Interviewer: The binder covers a face of a DUF695 domain-containing protein from Actinoplanes, made of strands and adjoining loops and rich in acidic residues.

The target sequence is: MTEQAVQIGLDLDGEGLPTSEQVAAVRRLERSIEAAIAADDTGELDGDEFGGGQVTLYLYGPDADRLLASVEQLVKDFPAADRWAELRYGDLDDPSALERRIQL

The starting antibody Fv is: VH: EVQLLESGPGLVKPSQTLSLTCTVSGGSFKRKRFVVSWIRQHPGKGLEWIGYIYKSGSTYYNPSLKSRVAMSVDTSKNQFSLTLSSVTAADTAVYYCARQRNFFRRLDIWGQGTLVTVSS VL: DIQMTQSPSSLSASVGDRVTIACRASQSIGYYLNWYQQKPGKAPKLLIYATSILASGVPSRFSGSGSGTDFTLTISSVRPEDFATYFCQQAYSPPLTFGQGTKVDIK

The two are predicted to dock like this:
């Protein structure tokens, strides 16, 4: 089965480590994302990572466009200085897989 | 924060097998899709990519080394392993493990490196 | 394999200088080009990916441009901590390959 990916980037307008309030806000977003991808059966959330004033959310599924669509409004509504998505339309080791970066 | 640290013997005799481990510490190893690349840097030369391994155990090796290289993961120890068989002096290098991001095959977190010398 | 060739092999610069480093691929790699900085005795550090996107925490004096086969890393006003060796890396197809490096020394 081909695995596609969506990586959500959020700029939290800071440096280094996040505040406890920022972490809590991201955890709430993640719960909403998990609910949305479960409802639409578009994939899974495979965790997050904070660093450099940003957070990355790791999403995977069979169709990156459908996966992004299921969570896009939740991401757009999240208060952040900047938001983007990186999409991969195939397995990591597939040299023909297209990749895109989308401003949200 | 994710950190990577290589370990293994510094000296290996010709024709033997070089074995290294990369220990992952920090928060993000919980993710199912964690990818480690191995890279080496020959003395006075540039960087050579050896291959990568998913936390799931799936691998992709540089064709130039494929016949001699093997990689594995022990998820209970947060460790990735590299073996390189039938070594010669040409395998002398600093060996790095690095986290490979799923997008644009970028290596965004590197271990500090470990020198392996192949000598009689 | 896709060969990556950097120029110059070395250069000298004074603090405050604009520094440019070129990287050429043996075939088109689109925008799949990453840059790394390496200081003596240290591991490489990711600076730029996908030609022009700054990695987290990298100062804005670093920039990248190019496409296809020809790429450039620019340091707009070099600082003491920027004296290092810089490597480009193609991310288009495995095996991943690196340029031979460009050493930037203090003048």

How should we read what follows?

Designer: Every structure and binding effect here is computed, and none is measured. Numbering runs sequentially along each chain, not by an antibody scheme. Binder residues are marked heavy or light, and the rest are the target's. Each design is compared with the parent sequence, the best one so far.

Interviewer: Take heavy K32Y, in CDR-H1. The lysine forms a salt bridge with E44, rests against D46 and makes a backbone hydrogen bond with it.

Designer: This design is expected to be a weaker binder. It has no reliable pose to inspect, but tyrosine cannot replace the positive charge, which probably matters beside these acids.

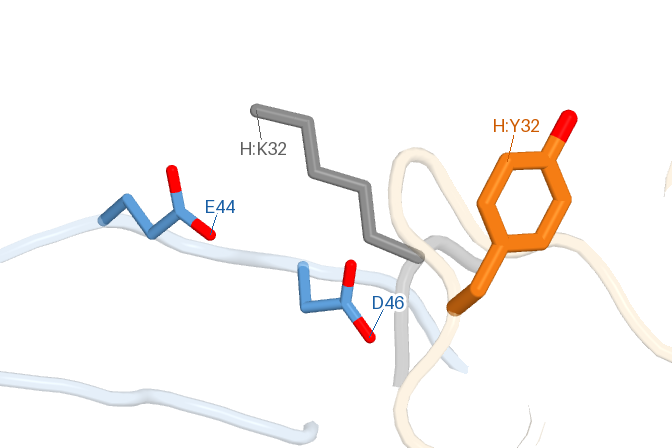
Heavy K32Y near target E44 and D46, with the old side chain gray, the new one orange and target residues blue. Dashes in these pictures mark polar contacts in a single prediction; the description keeps to bonds found in a majority of the models.

Interviewer: Next door, heavy R31 lies against D46, G47 and Y58. What about heavy R31M?

Designer: Again, the prediction is a weaker binder, and its placement is uncertain. Methionine is long and flexible but neutral, so length alone may not suffice here.

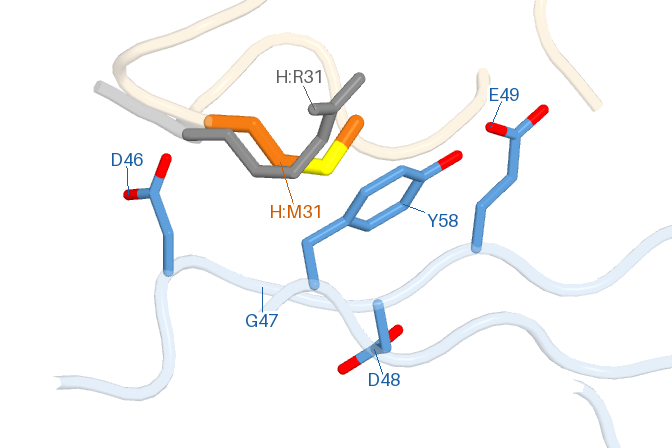
Heavy R31M with target D46, G47, D48, E49 and Y58.

Interviewer: Now heavy R33H + light S93L. The arginine forms salt bridges with E3, E44 and D46 and contacts Y60, while the CDR-L3 serine grazes P95.

Designer: Expect a comparable binder, so the parent sequence stays. Histidine gives up the salt bridges but hydrogen-bonds to E3 and D46 and contacts Y60 and L92. Leucine settles against P95. Gains may offset losses, though the two effects cannot be separated.

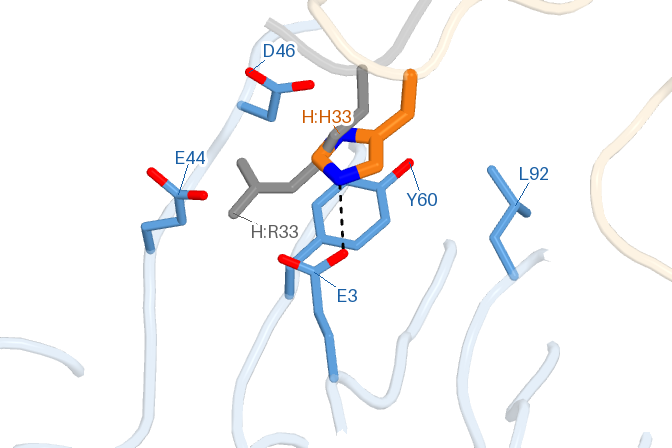
Heavy R33H with target E3, E44, D46, Y60 and L92.

Interviewer: In CDR-H3, heavy Q100 only brushes L92. What does heavy Q100K do?

Designer: It is expected to give a weaker binder, with no dependable pose. So faint an original contact does not explain the loss. Adding positive charge is evidently no general recipe for this acidic target.

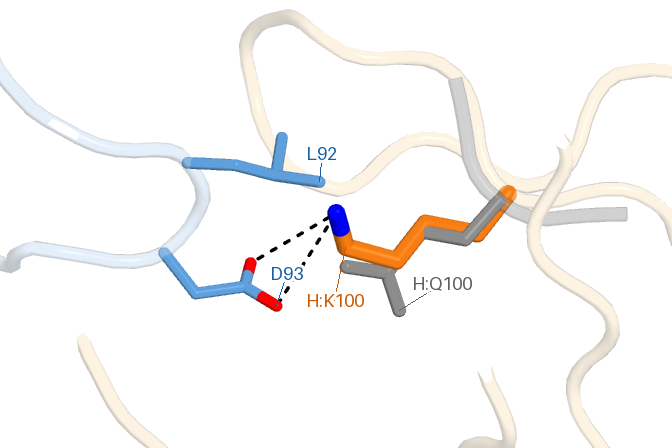
Heavy Q100K with target L92 and D93.

Interviewer: Heavy R105, also in CDR-H3, hydrogen-bonds to the backbone of L92. How does heavy R105S fare?

Designer: A much weaker binder is expected. The model cannot place it with confidence, but serine is probably too short to reach that backbone.

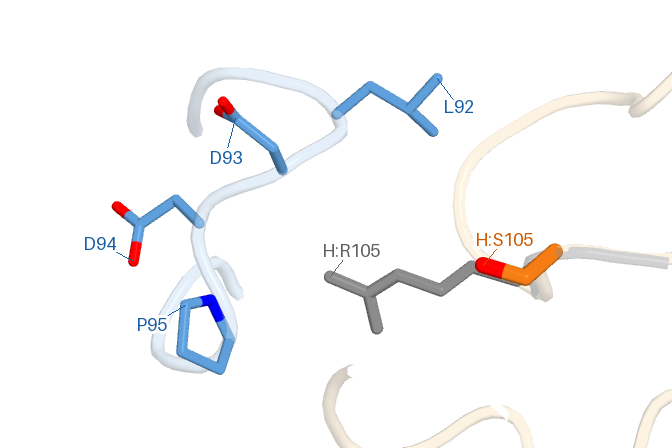
Heavy R105S laid onto the earlier design's pose, with target L92, D93, D94 and P95.

Interviewer: And heavy R31S, replacing the arginine that lies on D46, G47 and Y58?

Designer: That is expected to be a weaker binder, also without a trustworthy pose. Serine removes both reach and charge, and as with methionine, the missing charge is a plausible cause.

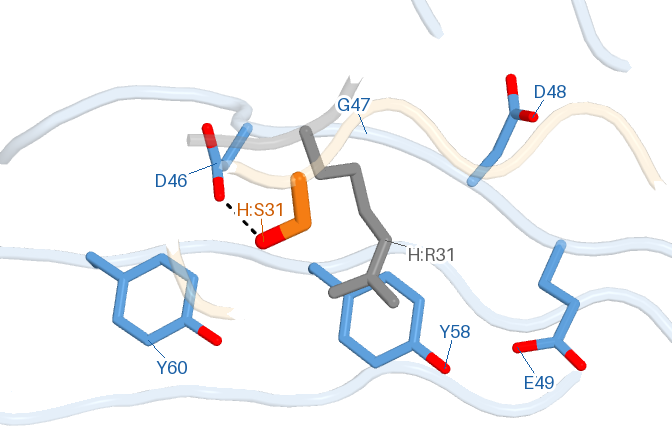
Heavy R31S with target D46, G47, D48, E49, Y58 and Y60.

Interviewer: Heavy R31Y offers those same neighbors an aromatic ring.

Designer: The result is a predicted weaker binder. Tyrosine still contacts D46 and Y58 and adds a hydrogen bond to E49, while heavy N102 loses its packing against Y60. All three neutral replacements fall short, which suggests this acidic stretch prefers a positive partner.

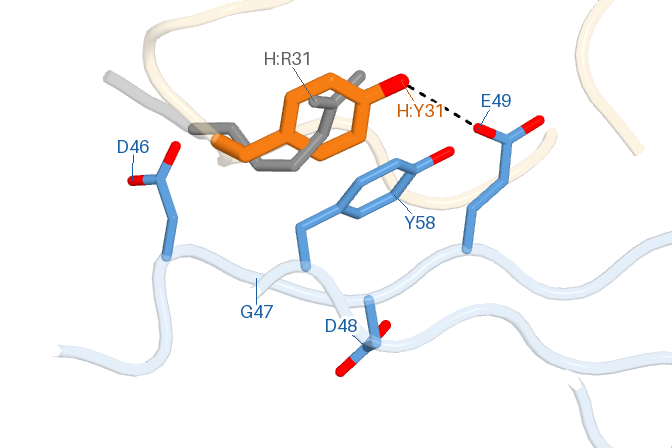
Heavy R31Y with target D46, G47, D48, E49 and Y58.

Interviewer: What about heavy R105F, at the arginine that bonds to the L92 backbone?

Designer: It is expected to be a far weaker binder, and its pose is unresolved. Neither a small polar side chain nor a bulky nonpolar one serves, so the position likely needs arginine's long reach and hydrogen-bond donors, and perhaps its charge.

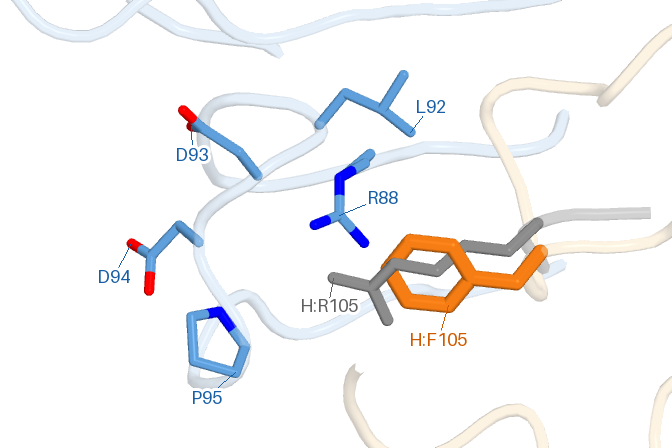
Heavy R105F with target R88, L92, D93, D94 and P95.

Interviewer: Heavy R101, in CDR-H3, rests on Y58 and hydrogen-bonds to it. What happens with heavy R101L?

Designer: This design is expected to be a much stronger binder and becomes the parent sequence. Leucine makes only glancing contact with Q7, Y58 and L92. Elsewhere, heavy R33 gains packing on D46 and heavy F103 on R100, while some other contacts fade. These shifts hardly explain so large a gain. Possibly a compact nonpolar group sits more easily among uncharged neighbors than an arginine that must shed water.

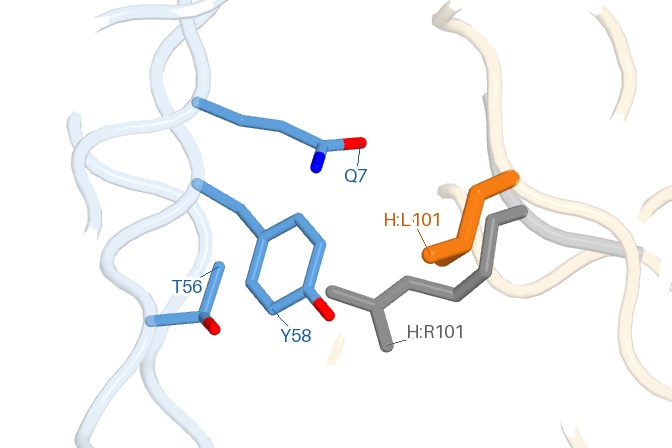
Heavy R101L with target Q7, T56 and Y58.

Interviewer: On that background comes heavy F103V + light Y32K. The phenylalanine now contacts E86, E99, R100 and R101. The CDR-L1 tyrosine lies against E99 and hydrogen-bonds to the A97 backbone.

Designer: The pair is expected to make a stronger binder, and both substitutions carry forward. Valine nestles against Q7, E86, L87, R88 and E99, and heavy F104 gains contact with E86 and R100. Lysine keeps the A97 bond and forms a salt bridge with E99, although it approaches the like-charged R88. A better loop fit or the new charge pair could be responsible, and neither substitution is tested alone.

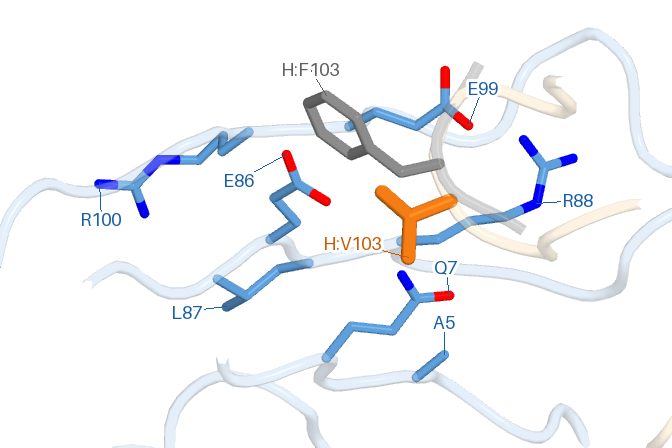
Heavy F103V with target A5, Q7, E86, L87, R88, E99 and R100.

Interviewer: Consider heavy N102Y + light G30S. The asparagine skims Q7, Y60, R88, L92 and E99, and the glycine has no lasting target contact.

Designer: The design is expected to be about as strong a binder as the parent sequence, which stands. Tyrosine contacts A5, Y60, R88, D91 and L92 and bonds to the L92 backbone. Serine stays clear of the target, and heavy V103 loses touch with E99. A broader footprint need not improve predicted binding.

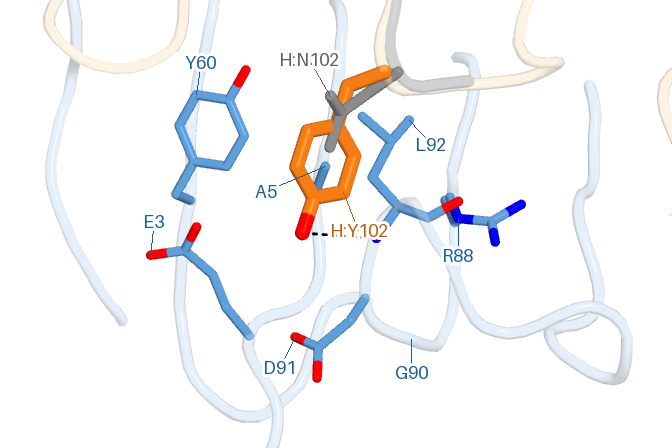
Heavy N102Y with target E3, A5, Y60, R88, G90, D91 and L92.

Interviewer: Light P94, in CDR-L3, makes no consistent contact with the target. What does light P94F bring?

Designer: A stronger binder is expected, and this becomes the parent sequence. The ring lies against L92 and D93. It probably helps by covering the exposed leucine from a previously unused position, though removing proline could also alter the loop.

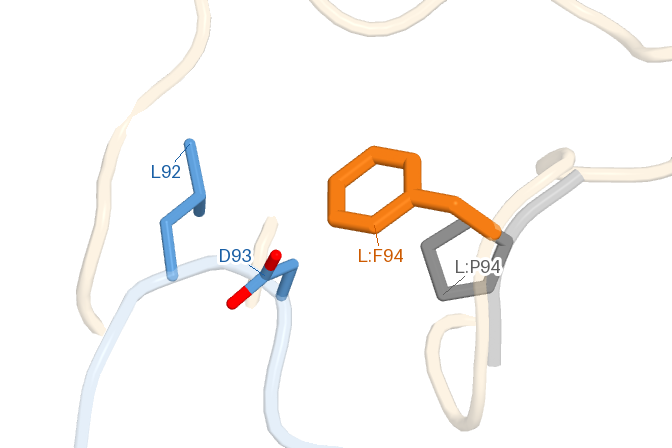
Light P94F with target L92 and D93.

Interviewer: Heavy V35, in CDR-H1, also touches L92. How about heavy V35I?

Designer: Predicted binding is essentially unchanged, so valine stays. Isoleucine makes the same contact, and its extra carbon seems to add little.

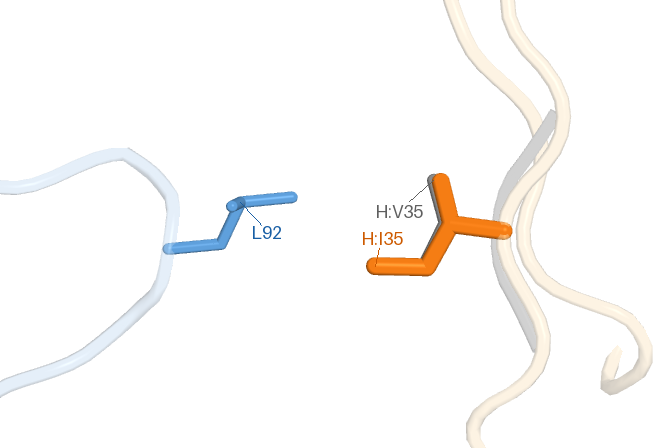
Heavy V35I with target L92.

Interviewer: Take light Y49H + light I53P. The framework tyrosine hydrogen-bonds to E86 and R101 and leans on E86. The CDR-L2 isoleucine contacts R101.

Designer: Together they are expected to give a much weaker binder. Histidine scarcely reaches either partner, while proline still contacts R101. Heavy V103 also loses its packing on E86. The missing hydrogen bonds are a likely cause, but proline may distort its loop too, so the blame cannot be assigned.

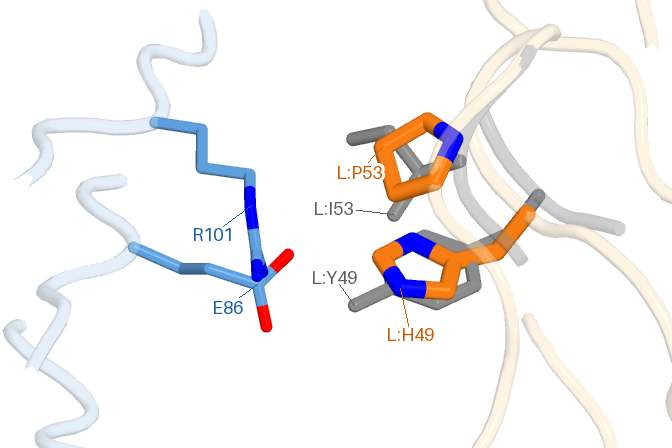
Light Y49H + light I53P with target E86 and R101.

Interviewer: And heavy V36L, at a CDR-H1 valine with no sustained target contact?

Designer: It is expected to be an equivalent binder and is not kept. Leucine does not engage the target either, which fits a conservative change outside the interface.

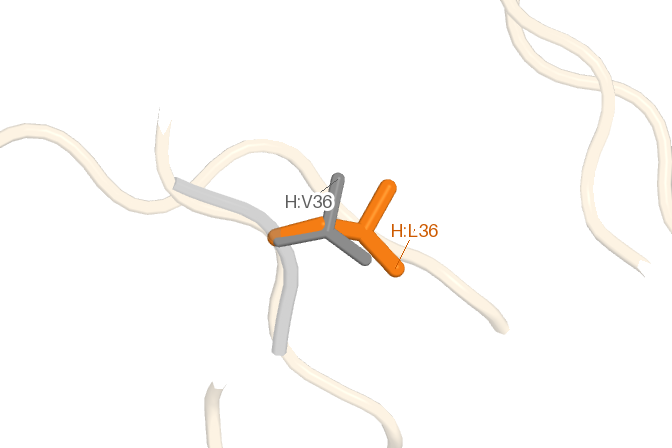
Heavy V36L, with no target residue close enough to be drawn.

Interviewer: Which design comes out best overall?

Designer: The one with heavy R101L + heavy F103V + light Y32K + light P94F. It is expected to be a much stronger binder than the start, and its interface is modelled with confidence.

Its sequence is: VH: EVQLLESGPGLVKPSQTLSLTCTVSGGSFKRKRFVVSWIRQHPGKGLEWIGYIYKSGSTYYNPSLKSRVAMSVDTSKNQFSLTLSSVTAADTAVYYCARQLNVFRRLDIWGQGTLVTVSS VL: DIQMTQSPSSLSASVGDRVTIACRASQSIGYKLNWYQQKPGKAPKLLIYATSILASGVPSRFSGSGSGTDFTLTISSVRPEDFATYFCQQAYSFPLTFGQGTKVDIK

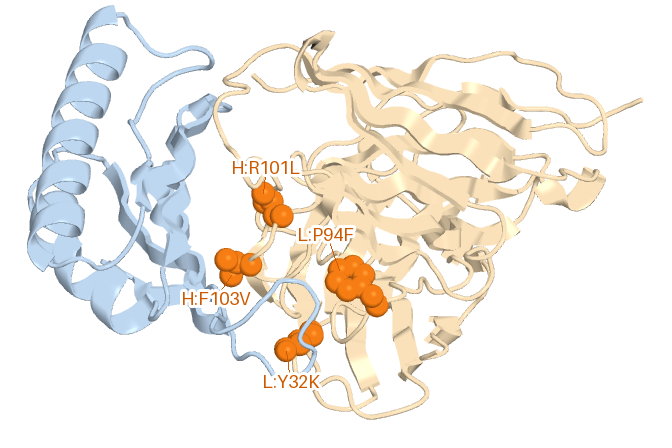
The whole final complex, with the target pale blue, the binder pale orange and side chains that differ from the start as orange spheres.

Interviewer: What does this target want from a binder?

Designer: The predictions favor positive side chains along the acidic patch of E44, D46 and E49, especially heavy R31 and heavy K32. Heavy R33 pairs with acids too, though histidine is tolerated there alongside light S93L. Near Y58, they favor nonpolar leucine at heavy 101 over arginine.

The L92 loop calls for both kinds of chemistry: heavy R105 bonding to its backbone, and a ring at light 94 joining heavy V35, heavy Y52 and heavy Y54 around the leucine. Toward E86 and E99, compact valine at heavy 103 and lysine at light 32 are favored as a pair, with light Y49 bonding to E86 and R101.

The predictions argue against neutral residues at heavy 31 and heavy 32, lysine at heavy 100, replacing heavy R105, and combining light Y49H with light I53P.